# A nanobody against an N-glycosylase

The target is an N-glycosylase, or possibly one domain of it. The site consists of a helical surface with both hydrophobic and charged side chains, together with a neighbouring acidic loop.

Target sequence: MDELVKVLETIDDEFMVREWLVRNVKGVGYKEASHFLRNIGFKNLSIIDFHIIDLLARYGLIKRPRSLTRRRYLEIEGLLRRISEKLGISLAELDLYLWYMETGRILK

The binder is a 123-residue nanobody, starting from this sequence: QVQLVESGGGLVQAGGSLRLSCAASESPISSYNMGWFRQAPGPEREFVATIEWEDGRTYYRNSVKGRFTISRDNAKNTVYLQMNNMKPEDTAVYYCAAVEDGKILLADNADYWGQGTQVTVSS

Here is the predicted structure of the unmutated complex.
Amino acid sequence: MDELVKVLETIDDEFMVREWLVRNVKGVGYKEASHFLRNIGFKNLSIIDFHIIDLLARYGLIKRPRSLTRRRYLEIEGLLRRISEKLGISLAELDLYLWYMETGRILK
Amino acid sequence: QVQLVESGGGLVQAGGSLRLSCAASESPISSYNMGWFRQAPGPEREFVATIEWEDGRTYYRNSVKGRFTISRDNAKNTVYLQMNNMKPEDTAVYYCAAVEDGKILLADNADYWGQGTQVTVSS
Repeated sequence: MDELVKVLETIDDEFMVREWLVRNVKGVGYKEASHFLRNIGFKNLSIIDFHIIDLLARYGLIKRPRSLTRRRYLEIEGLLRRISEKLGISLAELDLYLWYMETGRILK
Repeated sequence: QVQLVESGGGLVQAGGSLRLSCAASESPISSYNMGWFRQAPGPEREFVATIEWEDGRTYYRNSVKGRFTISRDNAKNTVYLQMNNMKPEDTAVYYCAAVEDGKILLADNADYWGQGTQVTVSS
């Protein structure tokens, strides 16, 4: 906790803070770190899980990966950022639309 | 062990550009994540920029993003900080730092430091 607080006080690059979380906090991957940072006010990180991957693959925007590695996570986040910029919305807003679309389909 | 020597500091007018170099010796930069910190009057060294060895990924303090670019030249064993559109608040002693690959470079965990080079931005 004290280490995380110090990191947040000295680093304002949300991508760098996310890397720190992933490397230093047991059980925290890119999705979990992105979710945490979103909850404390960062807006430029995507929360990507396989529901989002399924959606993007279904619309032909990506080929479905076998696993969500660091490299793949960041590539898909880059795609989502480009989409959000064209739509004039934040990554946080885009995330909500995509999640709503996929959750509505799955829940029936 | 790696030895770090900064150069390229000096006086520059506001809006001007300056390029800092950090020459590494006695070890290849391939063993380290490297970056730049700066210290204005006060006790704390402030993070400026870092470049990760493995994938070349860069991170920046938000106040310099878009104006500063960190880069590396593996053949010259050197890391650079290109500083454009400089402002009086960029005035500081700039330090090159390194930490072993795999760690995020922070002021608290840097294993090696250069001696620093003064950068002064006149208004």

Numbering runs sequentially along each chain and follows no antibody scheme. Every structure and every effect described here comes from computational prediction, not measurement.

In the starting model, the binder's F47, T50, Y59 and I104 gather around the target's M16, while its L106 rests on I11. Binder residues E52, D55, K65 and D108 form salt bridges with the target's R23, R70, D13 and K6, respectively. Each variant is made from, and compared with, the best design so far, which I call the parent sequence.

## The surface around target M16 and R23

The first variant combines N to V at position 33 in CDR1 with Y to I at position 59 in CDR2, and it is predicted to bind far worse. In the parent sequence, N33 only grazes the target's R23, while Y59 lies across D13, F15 and M16. The variant cannot be placed reliably on the target. Losing the broad aromatic ring is a plausible cause, but the two mutations cannot be separated here.

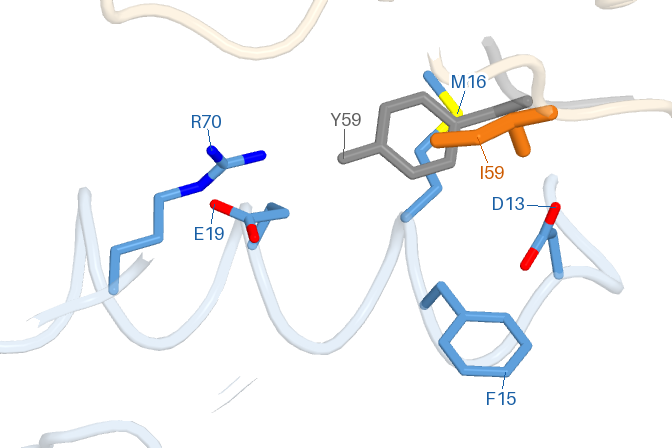
Y to I at position 59 near target D13, F15 and M16, with the old side chain in gray, the new one in orange and target residues in blue. Only one of the repeated predictions is pictured each time, with dashes for its possible hydrogen bonds; only those that persist from model to model count as bonds in the text.

Pairing Y to E at position 59 with L to Y at position 106 in CDR3 also gives much worse predicted binding. The tyrosine's packing and L106's contact with the target's I11 give way to an uncertain complex. Glutamate would bring negative charge beside the target's D13, and tyrosine may be too bulky against I11; either could contribute.

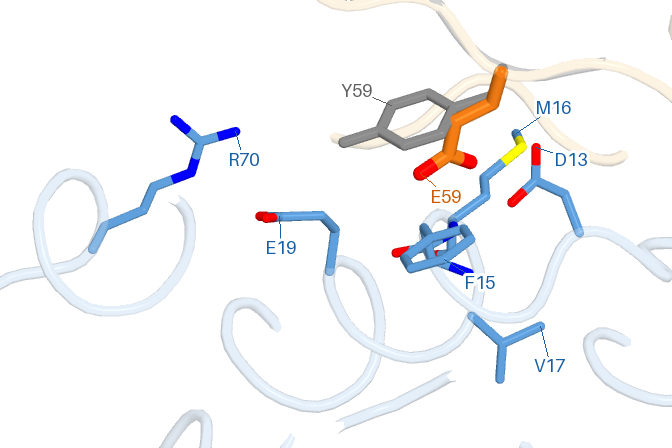
Y to E at position 59, overlaid on the parent's pose, with target D13, F15, M16 and E19.

E to Q at position 52, in CDR2, is predicted to bind far worse. Glutamine keeps roughly the shape of glutamate but lacks the charge that pairs with the target's R23, and no dependable binding mode emerges. That leaves open whether the charge itself matters or the amide simply suits this spot poorly.

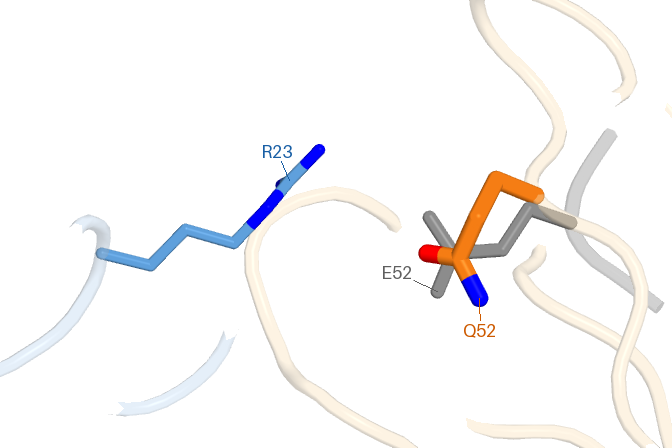
E to Q at position 52, shown with target R23.

With L to V at position 105, in CDR3, predicted binding is again much worse. L105 makes only glancing contact with the target's M16, yet the valine variant has no well-defined position on the target. The contacts do not explain this, although leucine might help support the shape of CDR3.

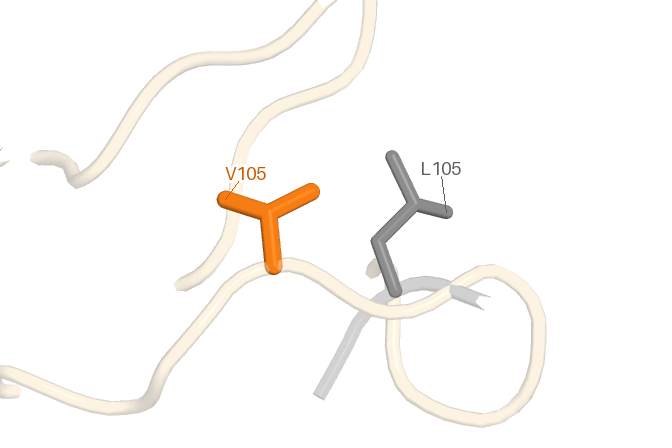
L to V at position 105, with no target residue near enough to be drawn.

## The rim near target R70 and K6

R to T at position 57, in CDR2, is predicted to bind better. The original arginine sits close to the target's R70, putting two positive charges together, whereas the small, neutral threonine just brushes it. Relief of that repulsion is the likely benefit. This variant becomes the parent sequence.

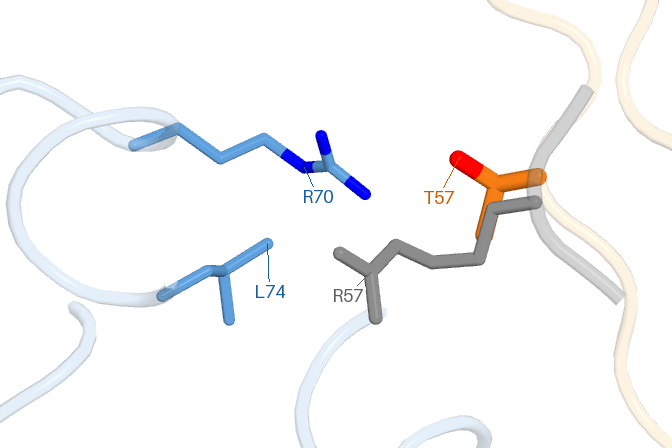
R to T at position 57, shown with target R70 and L74.

Two CDR3 mutations together, I to V at position 104 and D to S at position 108, give better predicted binding. V104 packs against the same target residues as isoleucine does: M16, E19, W20 and R23. D108 only skims K6 in the current parent, and S108 has no consistent contact with the target. These small differences do not account for the gain, and neither mutation can take the credit alone. Both are carried forward.

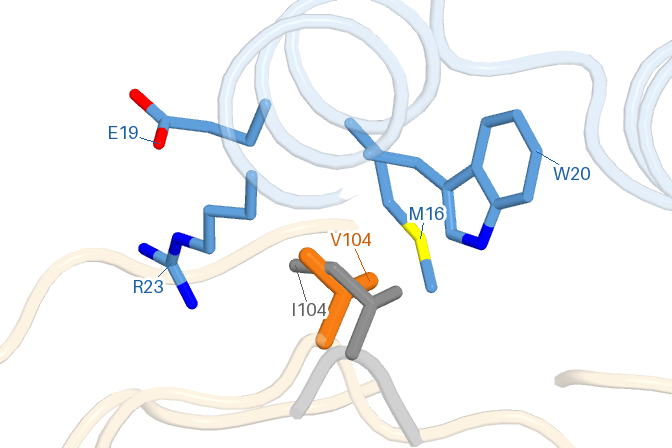
I to V at position 104, shown with target M16, E19, W20 and R23.

## The hydrophobic patch from target I11 to W20

Y to A at position 59 is predicted to bind far worse. A methyl group replaces the ring that covers the target's D13, F15 and M16, and the complex becomes uncertain. Since this is a single mutation, it points directly to the tyrosine side chain, probably because of the surface it buries.

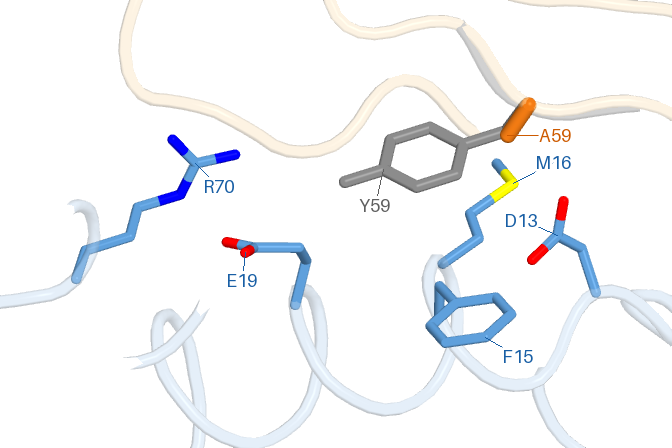
Y to A at position 59, overlaid on the parent's pose, with target D13, F15 and M16.

A variant with T to P at position 50 and L to K at position 106 is predicted to bind much worse. In the parent, T50 of CDR2 touches the target's M16, and L106 lies against I11 and W20; the variant finds no convincing placement. Proline could distort the backbone, and lysine would put a charge on a nonpolar surface, but their effects are not separable.

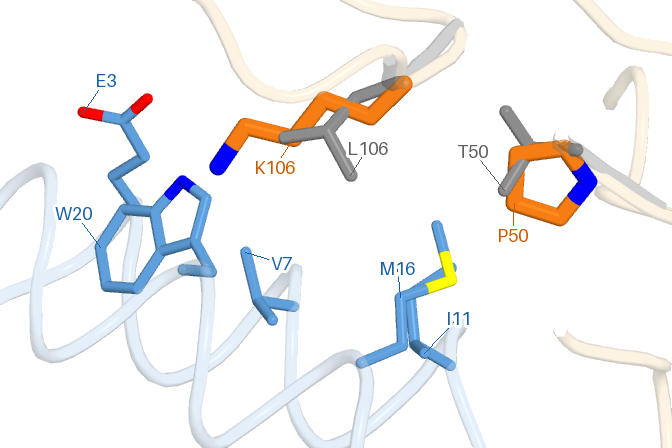
L to K at position 106 and T to P at position 50, overlaid on the parent's pose, with target I11, M16 and W20.

For Y to L at position 59, the prediction is far worse binding. Leucine retains considerable hydrophobic bulk, but no reliable complex replaces the one in which tyrosine spans the target's D13, F15 and M16. Hydrophobicity alone therefore seems insufficient: the flat ring, its reach or its hydroxyl may be needed.

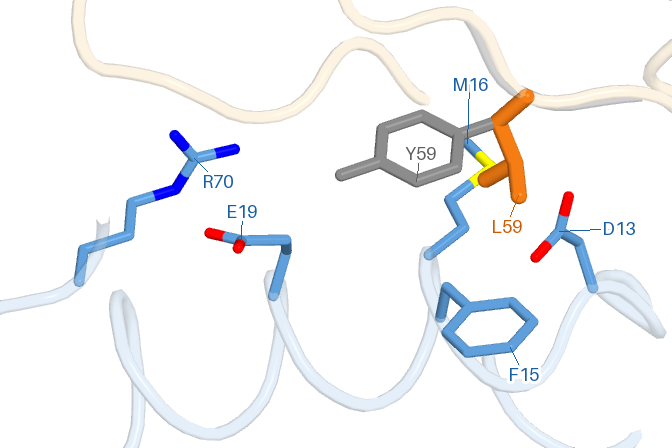
Y to L at position 59, overlaid on the parent's pose, with target D13, F15 and M16.

## CDR2 and the target's arginines

D to S at position 55 is predicted to bind worse. The aspartate forms a salt bridge with the target's R70, which serine only just reaches. The nanobody still docks, so the loss of that charge pair is a reasonable explanation, and the parent keeps D55.

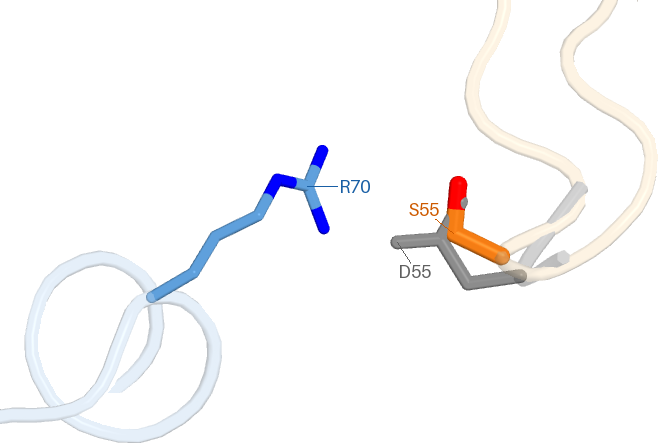
D to S at position 55, shown with target R70.

E to L at position 52 improves predicted binding. The salt bridge with the target's R23 goes, and leucine packs against E19 instead. Nearby, the binder's E54 takes over the pairing with R23 and T57 gains a hydrogen bond to R70, while V104 loses its contact with R23.

Position 52 thus need not be charged, and charge loss alone cannot explain the glutamine result, though that comes from an earlier parent. I suspect a nonpolar side chain sits more comfortably beside the acidic E19 while letting E54 engage the arginine. The leucine variant is now the parent sequence.

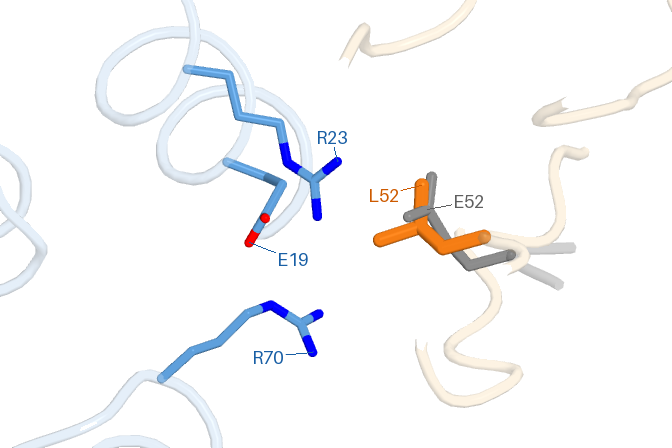
E to L at position 52, shown with target E19, R23 and R70.

## The packing over target F15 and M16

Y to I at position 59, this time alone, is predicted to bind far worse. In this parent the tyrosine contacts the target's E19 as well as D13, F15 and M16, and with isoleucine the docking is unresolved. As with leucine, a branched aliphatic side chain appears unable to stand in for the ring.

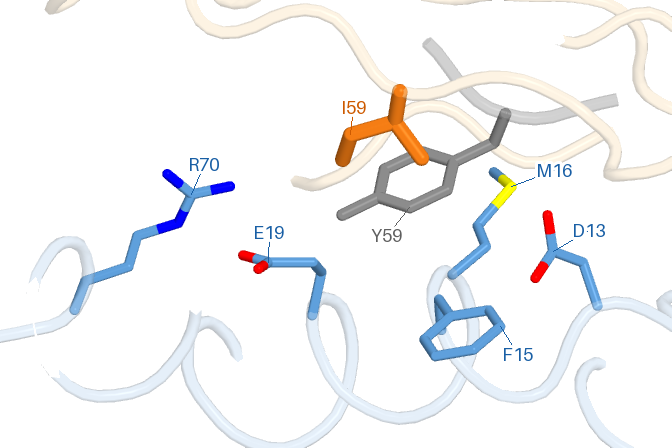
Y to I at position 59, shown with target D13, F15, M16 and E19.

Combining T to K at position 50 with Y to G at position 59 makes predicted binding much worse. Both original residues pack against the target's M16, and the variant has no trustworthy orientation. Given the other results at position 59, removing that side chain could be enough, so we learn little about lysine at position 50.

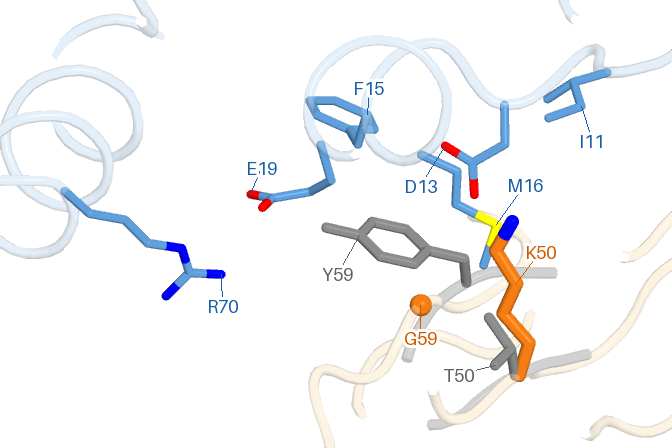
Y to G at position 59 and T to K at position 50, shown with target D13, F15, M16 and E19.

## The loops facing target E19, R23 and R70

N to I at position 33 is predicted to bind far worse. Asparagine has only marginal contact with the target's R23, yet isoleucine leaves the complex poorly defined. So slight a contact does not explain the loss. A β-branched hydrophobic residue may disturb the binder's own loops here, which could also apply to the earlier valine.

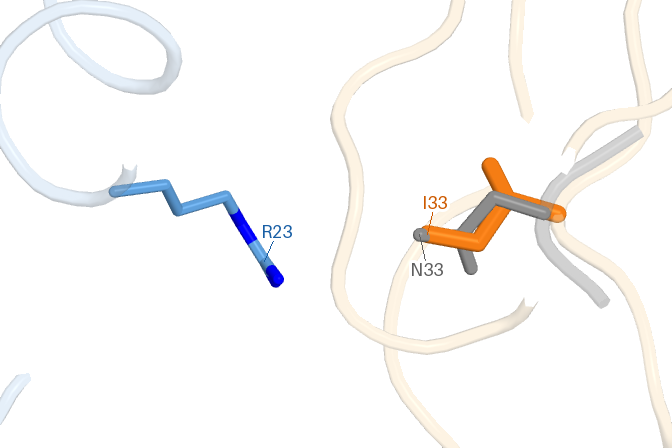
N to I at position 33, shown with target R23.

Much worse binding is predicted for L to R at position 52. Leucine's packing against the target's E19 is not replaced by any credible arrangement. Arginine might in principle pair with E19, but it is long and would bring positive charge near the target's R23, which may outweigh that attraction.

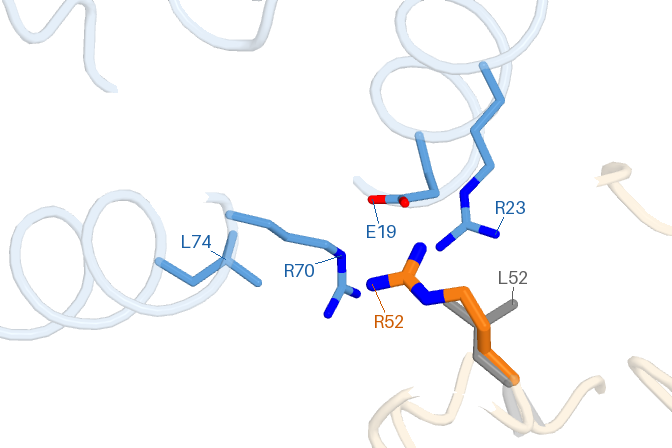
L to R at position 52, overlaid on the parent's pose, with target E19, R23 and R70.

E to P at position 54, in CDR2, is predicted to bind far worse. E54 supplies the salt bridge to the target's R23 in this parent, and the proline variant cannot be docked with confidence. Proline both removes the charge and constrains the backbone, so either change could be responsible.

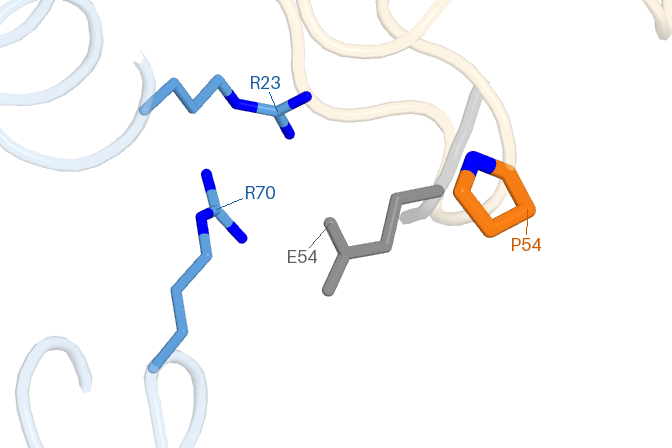
E to P at position 54, shown with target R23 and R70.

D to E at position 55 gives far worse predicted binding. Glutamate retains the charge with which aspartate engages the target's R70, but the complex is no longer well determined. Taken with the milder loss for serine, this suggests that length matters as well as charge, perhaps because the CDR2 turn needs a short side chain.

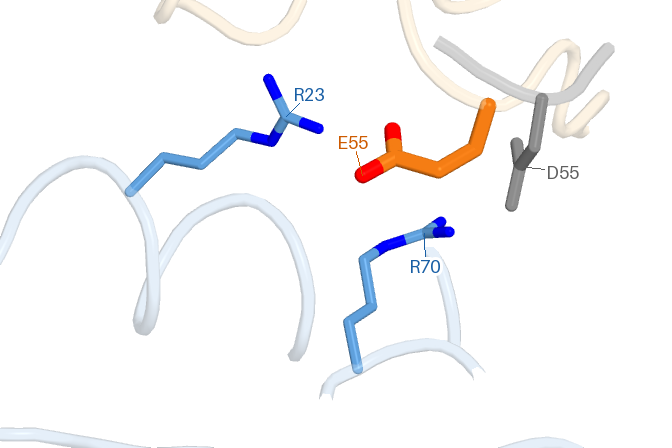
D to E at position 55, shown with target R23 and R70.

The variant with L to Y at position 52 is predicted to bind much worse. Where leucine fits against the target's E19, tyrosine yields no reliable placement, possibly because the ring is too large. Across glutamate, glutamine, leucine, arginine and tyrosine, the pattern suggests a selective position best filled by a medium-sized aliphatic residue.

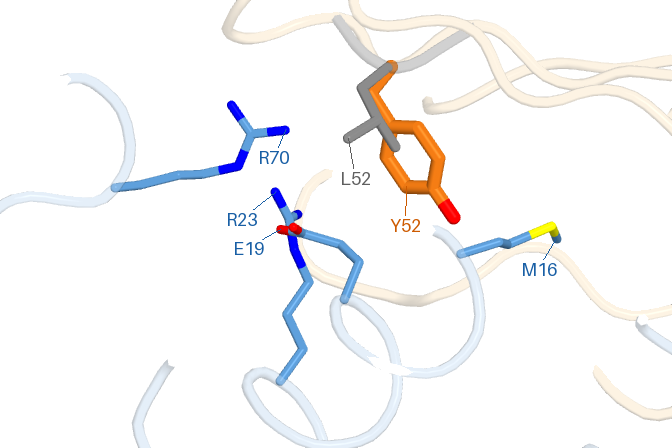
L to Y at position 52, overlaid on the parent's pose, with target M16, E19 and R23.

## The interface as a whole

The best design carries four mutations: E to L at position 52, R to T at position 57, I to V at position 104 and D to S at position 108. It is predicted to bind far better than the starting nanobody, although confidence in the modelled interface is only moderate.

Final sequence: QVQLVESGGGLVQAGGSLRLSCAASESPISSYNMGWFRQAPGPEREFVATILWEDGTTYYRNSVKGRFTISRDNAKNTVYLQMNNMKPEDTAVYYCAAVEDGKVLLASNADYWGQGTQVTVSS

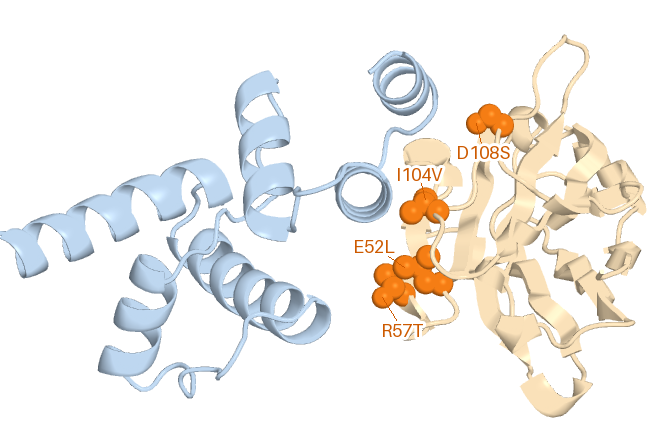
The whole final complex, with the target in pale blue, the binder in pale orange and side chains that differ from the start as orange spheres.

The predictions favor close packing over the target's I11, F15, M16, E19 and W20. The binder's Y59 has the strongest support, since alanine, leucine and isoleucine each sharply worsen predicted binding on their own. Leucine suits position 52, while F47, T50, V104 and L106 complete the patch with compact or hydrophobic side chains, though none of those four is tested alone.

Around this patch, the predictions favor acidic side chains facing the target's arginines: glutamate at position 54 for R23 and aspartate at position 55 for R70, with a small, neutral hydrogen-bonding residue at position 57. The framework contributes contacts that no variant probes, with Y60, N62 and K65 engaging the target's D12 and D13, and E44 pairing with K6.

The changes to avoid, on these predictions, are losing the tyrosine at position 59, placing positive charge beside the target's arginines, putting glutamine or a large side chain at position 52, introducing proline at position 54 and lengthening the acid at position 55. The binder's N33 and L105 are also best retained, because even residues that hardly meet the target can matter greatly to the modelled complex.